# A minibinder against a Streptomyces STAS domain

The surface we are covering belongs to a STAS domain-containing protein from Streptomyces. It consists of two helical stretches and neighboring loops, with a hydrophobic center and charged edges. Our minibinder lays its first and third helices across it.

The target sequence: MTSHSSHSAAESLPVVCLRGEYDLDNLAALQAQIEAVIAAHGRVVLDASGITFADSTFLGAIIDVHRRTDLRVADPSPMVARLLDLVGINTFLRIYPTVDDALAATTPITGPTS

The starting binder: SQEAREALHVFMFKHLLKNLKKDLKDIYEKYKDEIEEVLKKIKEGKVSEVFEKLLRLQSNLFRAVFKKEAAENQ

Modelled complex:
């Protein structure tokens, strides 16, 4: 038996597409999805363009992931952008205007350009 | 840890309240009694006892902000 999964897994993108409303009722499913992507890729990009509502429980969950791993947020909907501003955590997260920008960005250490 | 999670949510709550008082006073006043009840528990170091209520209150505050801004049709 081969010891490895197919090479097609290496071609998948580390992107989780978010749609609809996120609150305490569905955070467990979201967290599980994010952890699966991290396990496969070592990082995750959240495509936030489809979010119609999110509350602080959503933000708490994604900040918790950010503290442990390379998490990036892309294309936040107007509601997500408003939420981030209202609770003062914009600077805690890596936020990008597009998914492509989030995928292309380098990991900052002390020099963001390598 | 649960304490780190609680601290994060308290931080976000206080920042939210600052912004409500600044620009959305009608929403702050509508929920004032509930806000002060939660703040009292936080001051007493009893965040875990009020944590679910804190989360629900923040959700309600966010829905109120969103509804008001959608009605203004910006």

Every structure and binding effect here is a computed estimate, not a measurement. Each candidate is built on, and compared with, the best design so far, which we call the parent sequence. Swapped residues are always the binder's, and the partners they touch are the target's.

## Both helices and the hydrophobic center

We begin with Phe11Tyr + His15Asn, in helix 1. Phe11 rests against the target's Gly88, Ile89 and Phe92, and His15 against Val87 and Gly88. The predicted verdict on binding is favorable, and this becomes the parent sequence. Tyr11 stays on Phe92 and hydrogen bonds to the Gly88 backbone, while Asn15 bonds to the Val87 backbone. Both plausibly satisfy exposed backbone groups, though we cannot divide the credit.

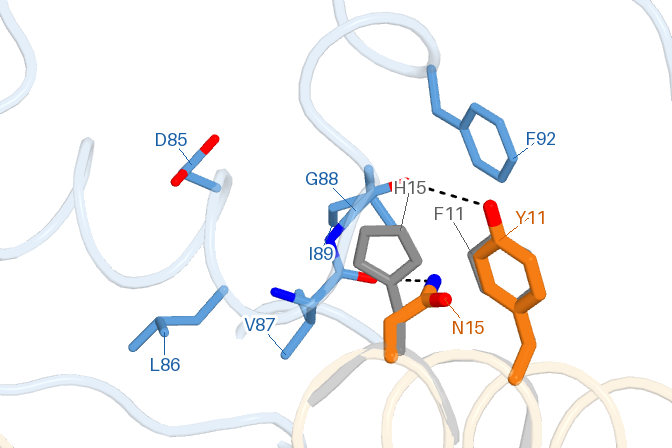
Phe11Tyr + His15Asn near Val87, Gly88 and Phe92, with old side chains gray, new ones orange and target residues blue. These views use one predicted model apiece and draw its polar contacts as dashes; some don't hold up in repeat predictions, and the text doesn't count them.

Next comes Leu16Arg + Glu69Asn. Leu16 makes a backbone hydrogen bond with Leu86, and Glu69 a salt bridge with Arg82. Following these swaps, the binder is expected to bind far less tightly. It cannot be placed reliably on the target, so we can only suspect the new charge beside a nonpolar patch, or the missing salt bridge.

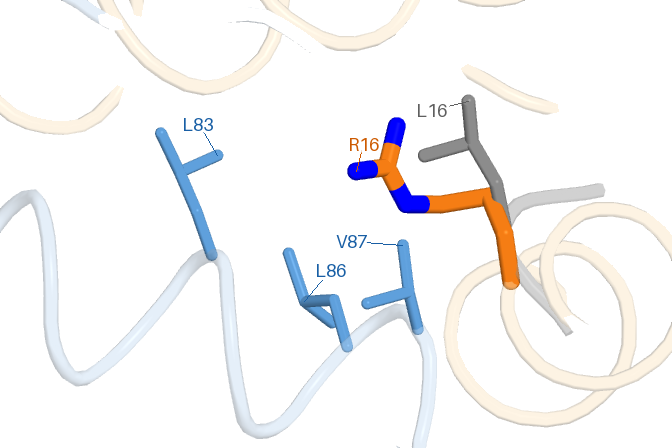
Leu16Arg with the target's Leu83, Leu86 and Val87.

In Met12Asp + Arg63Glu, the methionine lies among Ser56, Leu59, Val87 and Ile89, while the arginine pairs with Glu21 and Asp23 and leans on Phe53. Predicted binding goes down against the parent sequence. The binder shifts position: Asp12 only grazes Thr91, and Glu63 bonds to Ser56 but sits near the like-charged Asp55. Acids seem ill suited to both the greasy pocket and the acidic edge.

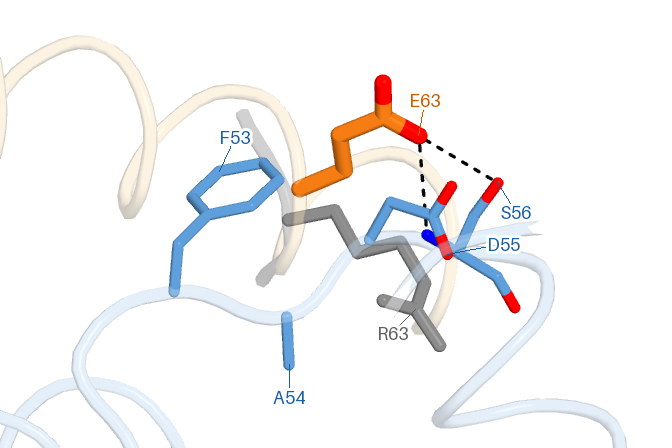
Arg63Glu near Phe53, Asp55 and Ser56, with the old binder laid onto the new pose.

Met12His + Arg63Val changes the same pocket and salt-bridge residues. This variant is predicted to bind much less strongly. His12 bonds to the Val87 backbone but leaves Ser56 and Leu59, Val63 keeps only Phe53, and the binder's Tyr11 loses its hydrogen bond. Poorer filling and lost charge pairing may both matter.

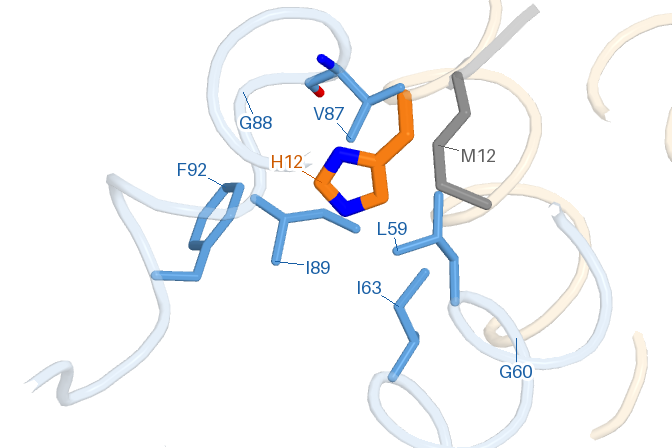
Met12His among the target's Leu59, Val87, Ile89 and Phe92.

With Val65Pro + Phe66Glu, we replace a valine that brushes Leu86 and a ring that covers Phe53, Met79 and Leu83. The computed verdict is strongly unfavorable. Pro65 just reaches Arg82, and Glu66 retains only Met79. Proline may strain helix 3, and a carboxylate is likely poor cover for this nonpolar surface.

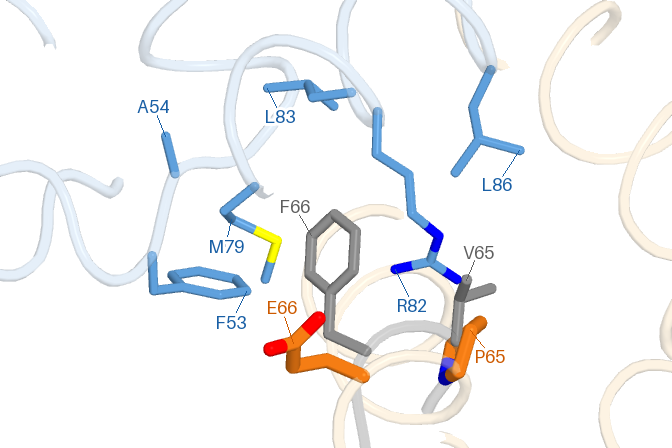
Val65Pro + Phe66Glu near Phe53, Met79, Arg82 and Leu83.

Met12Val + Arg63Asn returns to the methionine in the pocket and the arginine facing Glu21 and Asp23. This binder is expected to hold far less tightly. Val12 touches only Val87, Asn63 finds no lasting partner, and the binder's Tyr11 again loses its bond. Both replacements look too short.

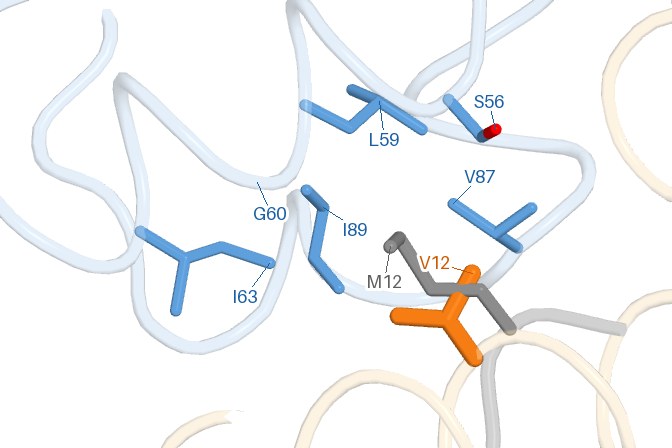
Met12Val with the target's Ser56, Leu59, Val87 and Ile89.

Tyr11Ala + Asn19Asp alters two residues that bond to the target's backbone, at Gly88 and Leu86 respectively. Modelled binding drops. Ala11 has no regular contact, leaving Phe92 behind, and Asp19 touches Leu86 without bonding. That fits the chemistry, since aspartate cannot donate a hydrogen bond as asparagine can.

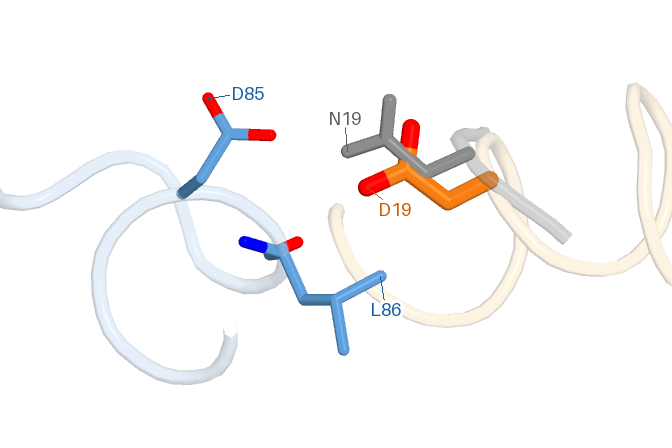
Asn19Asp beside the target's Asp85 and Leu86.

Now take Ser59Val + Phe62Lys. Ser59 hydrogen bonds to Asp55, and Phe62 sits centrally against Phe53, Asp55, Ser56, Leu83 and Val87. This variant is computed to bind much more weakly. Val59 touches Asp55 without bonding, while Lys62 bonds to Ser56 and lies along Phe53 and Leu83. Burying a charge there is likely costly.

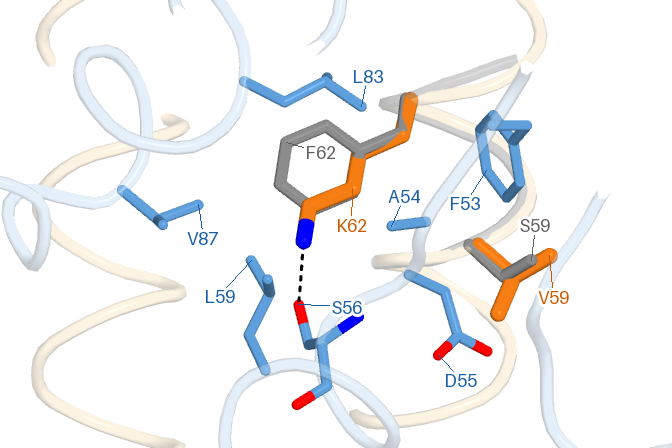
Ser59Val + Phe62Lys near Phe53, Asp55, Ser56 and Leu83.

## Around the target's Asp55 and Ser56

In Asn15His + Gln58His, the outgoing residues hydrogen bond to the Val87 backbone and to Ser56, respectively. The predicted verdict is unfavorable. Both histidines touch those partners, but neither bonds. Returning position 15 to its starting residue may undo part of the earlier gain, although either swap could be responsible.

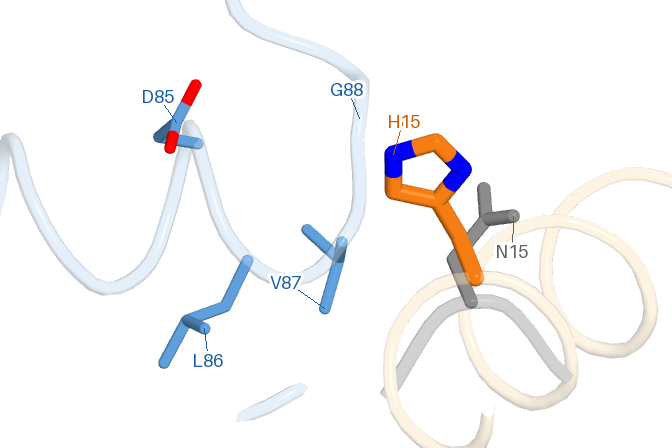
Asn15His with the target's Leu86, Val87 and Gly88.

His9Leu + Glu69Tyr replaces a histidine against Ser56 and the glutamate paired with Arg82. The binder is expected to bind about as tightly as the parent sequence, which we keep. Leu9 scarcely meets Ser56, and Tyr69 lies against Met79 and Arg82. The binder's Glu72 takes over the salt bridge, perhaps compensating.

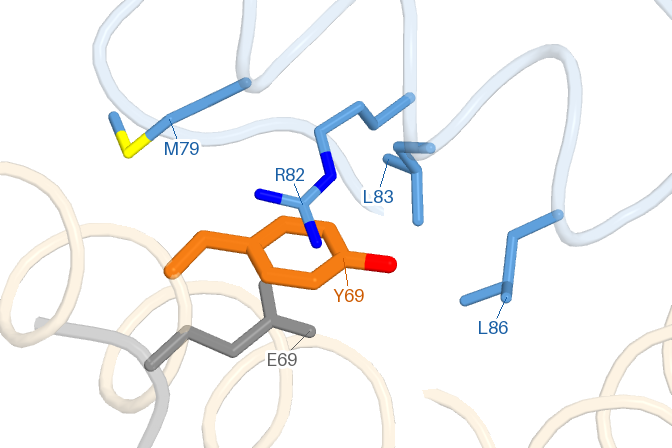
Glu69Tyr near the target's Met79 and Arg82.

Then we have Val47Thr + Gln58Met. Val47 has no consistent target contact, and Gln58 bonds to Ser56. Computed binding goes up, and both swaps carry forward. Thr47 also stays clear of the target, Met58 rests on Ser56 without bonding, and the binder's Ser59 lets go of Asp55. The contacts do not explain the gain, though methionine may be easier to bury or may favor the helix.

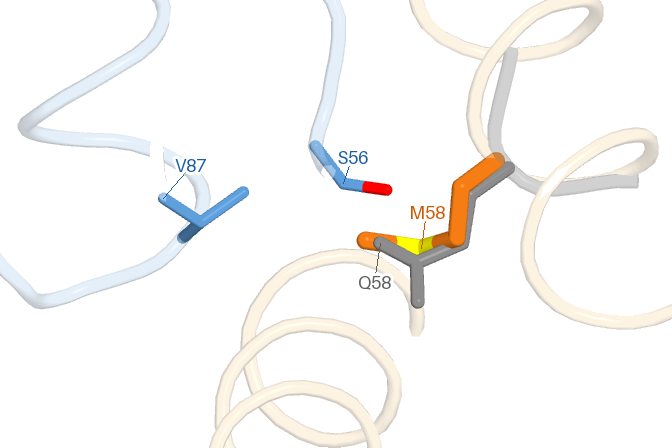
Gln58Met with the target's Ser56 and Val87.

Ser59His + Phe62Gln changes a serine that now only skims Phe53 and Asp55, and the central ring, which spans the surface from Phe53 to Val87. This variant is predicted to bind about as strongly, so the parent sequence stays. His59 bonds to Asp55 and reaches Asp23 and Phe53. Gln62 covers less but bonds to the Ser56 backbone. The new bonds may offset the lost ring, suggesting that an uncharged polar residue is tolerable here.

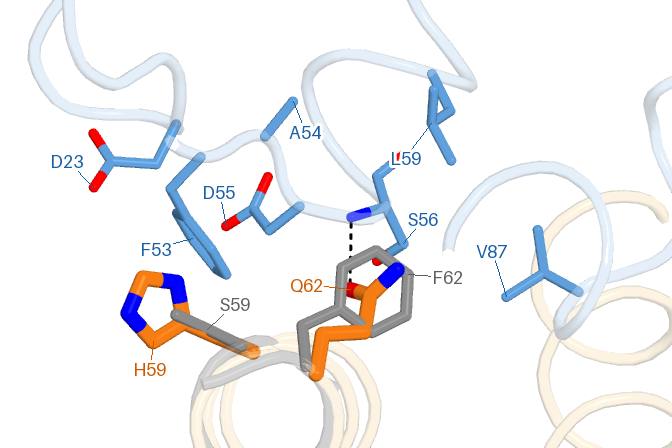
Ser59His + Phe62Gln near Asp23, Phe53, Asp55 and Ser56.

For Met58Ser + Ser59Val, we start from methionine on Ser56 and serine lightly touching Phe53 and Asp55. The modelled verdict is unfavorable. Ser58 hardly reaches Ser56, Val59 meets Asp55 without bonding, and the binder's Met12 loses Ser56. Thinner coverage of that target serine is a plausible cause.

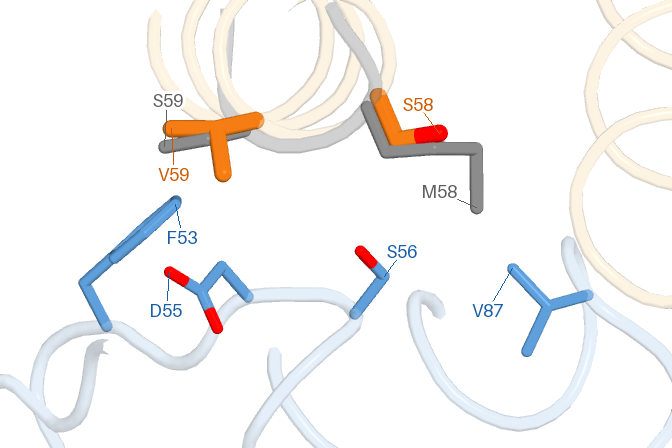
Met58Ser + Ser59Val near Phe53, Asp55 and Ser56.

## The charged edges and the Phe53 patch

Consider His9Arg + Arg63Ser. In the current parent sequence, His9 bonds to the Ser56 backbone, and Arg63 pairs with Glu21 and touches Phe53. Binding is expected to be looser. Arg9 turns toward Gly60 and forms a salt bridge with Asp64, while Ser63 makes no steady contact. The new charge pair apparently does not repay what is lost.

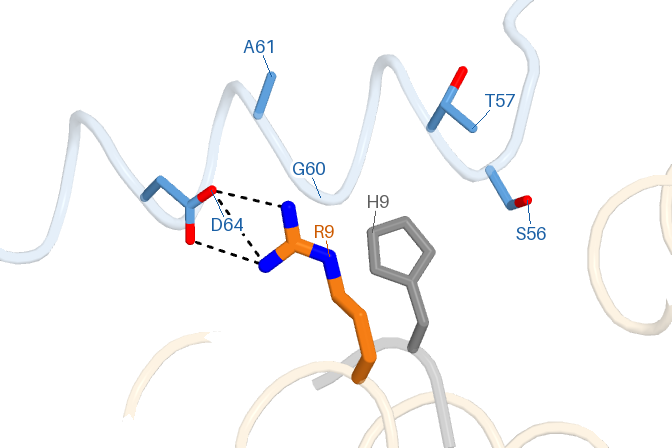
His9Arg with the target's Ser56, Gly60 and Asp64.

Leu8Lys + Arg63Phe replaces a leucine against the target's Gly60 and Ile63, along with that same arginine at Glu21. Predicted binding falls. Lys8 pairs with Asp64 but approaches the positive Arg67, and Phe63 has no dependable partner. Repulsion may blunt the new salt bridge, and bulk alone seems no substitute for arginine.

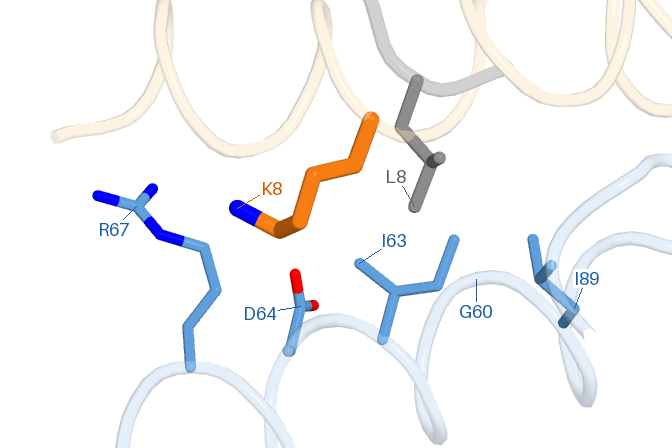
Leu8Lys near the target's Ile63, Asp64 and Arg67.

In Leu24His + Phe62Leu, the loop residue Leu24 just grazes Arg82, while Phe62 spreads across the center, including Phe53, Leu59, Leu83 and Val87. This variant is predicted to bind more strongly, and it becomes the parent sequence. His24 remains marginal, and Leu62 keeps Phe53, Asp55 and Leu83. The binder's Ser59 regains its bond to Asp55 and Tyr11 reaches Ile89, although Leu16 loses its backbone bond. A smaller nonpolar residue may let the helices settle better, but neither swap is tested alone.

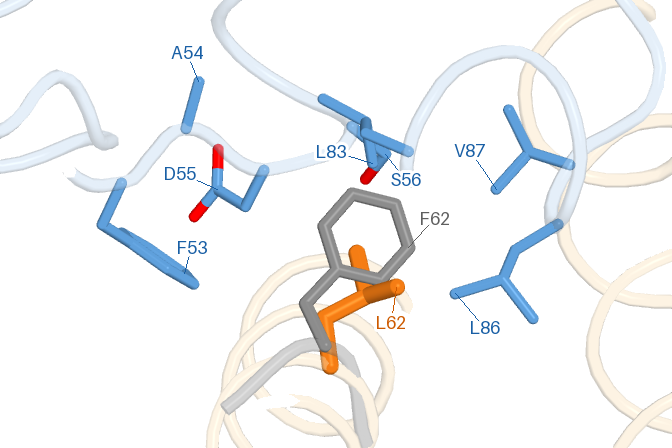
Phe62Leu among the target's Phe53, Asp55, Leu83 and Val87.

Tyr11Phe + Leu62Pro changes the tyrosine bonded to the Gly88 backbone and the leucine against Phe53, Asp55 and Leu83. The predicted verdict is strongly unfavorable. Phe11 keeps only Phe92, and Pro62 only Leu83. Proline likely distorts helix 3, and the missing hydroxyl may add to the cost.

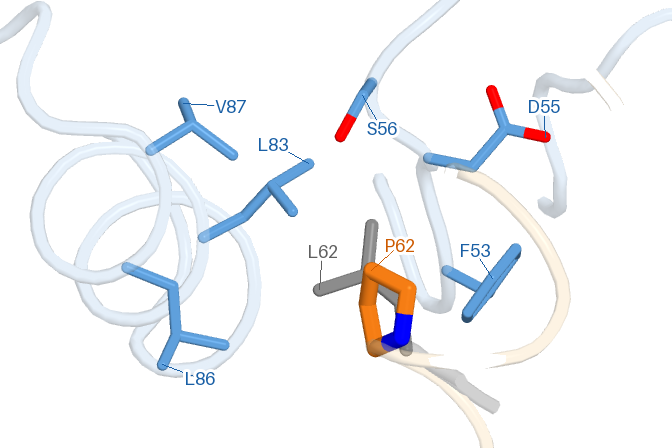
Leu62Pro near the target's Phe53, Asp55 and Leu83.

## What this surface asks of a binder

The best design overall carries Phe11Tyr + His15Asn, Val47Thr + Gln58Met and Leu24His + Phe62Leu. It has a confidently modelled interface and is predicted to bind far better than the starting binder.

Its sequence: SQEAREALHVYMFKNLLKNLKKDHKDIYEKYKDEIEEVLKKIKEGKTSEVFEKLLRLMSNLLRAVFKKEAAENQ

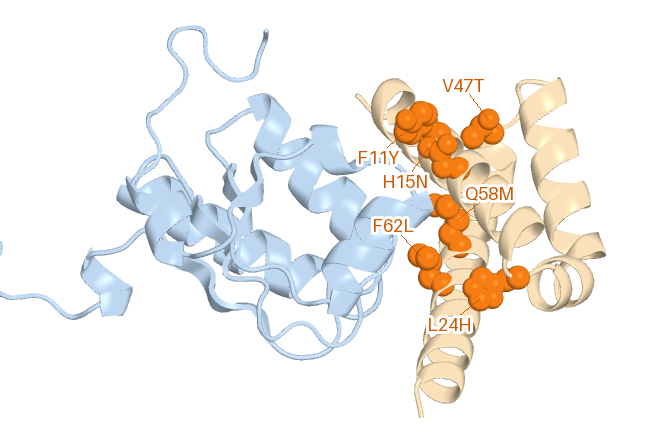
The final complex, with the target pale blue, the binder pale orange and the side chains that differ from the start as orange spheres.

Every candidate changes two residues, so these preferences are inferences. On helix 1, the predictions favor hydrogen-bond donors along the target's backbone from Leu86 to Gly88, supplied by Tyr11, Asn15 and Asn19. They also favor nonpolar residues at binder positions 8 and 12, with a long methionine at 12 filling the pocket.

On helix 3, they favor methionine at 58 over the target's Ser56, a residue at 59 able to bond to Asp55, and phenylalanine at 66. Position 62 does best with leucine but tolerates other uncharged side chains, namely phenylalanine and glutamine. Binder Arg63 suits the target's Glu21 and Asp23, and every candidate replacing it fares worse. Positions 9 and 69 appear more forgiving, at least while an acid still reaches the target's Arg82.

The predictions argue against charges in the hydrophobic center, prolines in helix 3, shortened side chains at 11, 12 or 58, and giving up the arginine at 63 for a salt bridge elsewhere.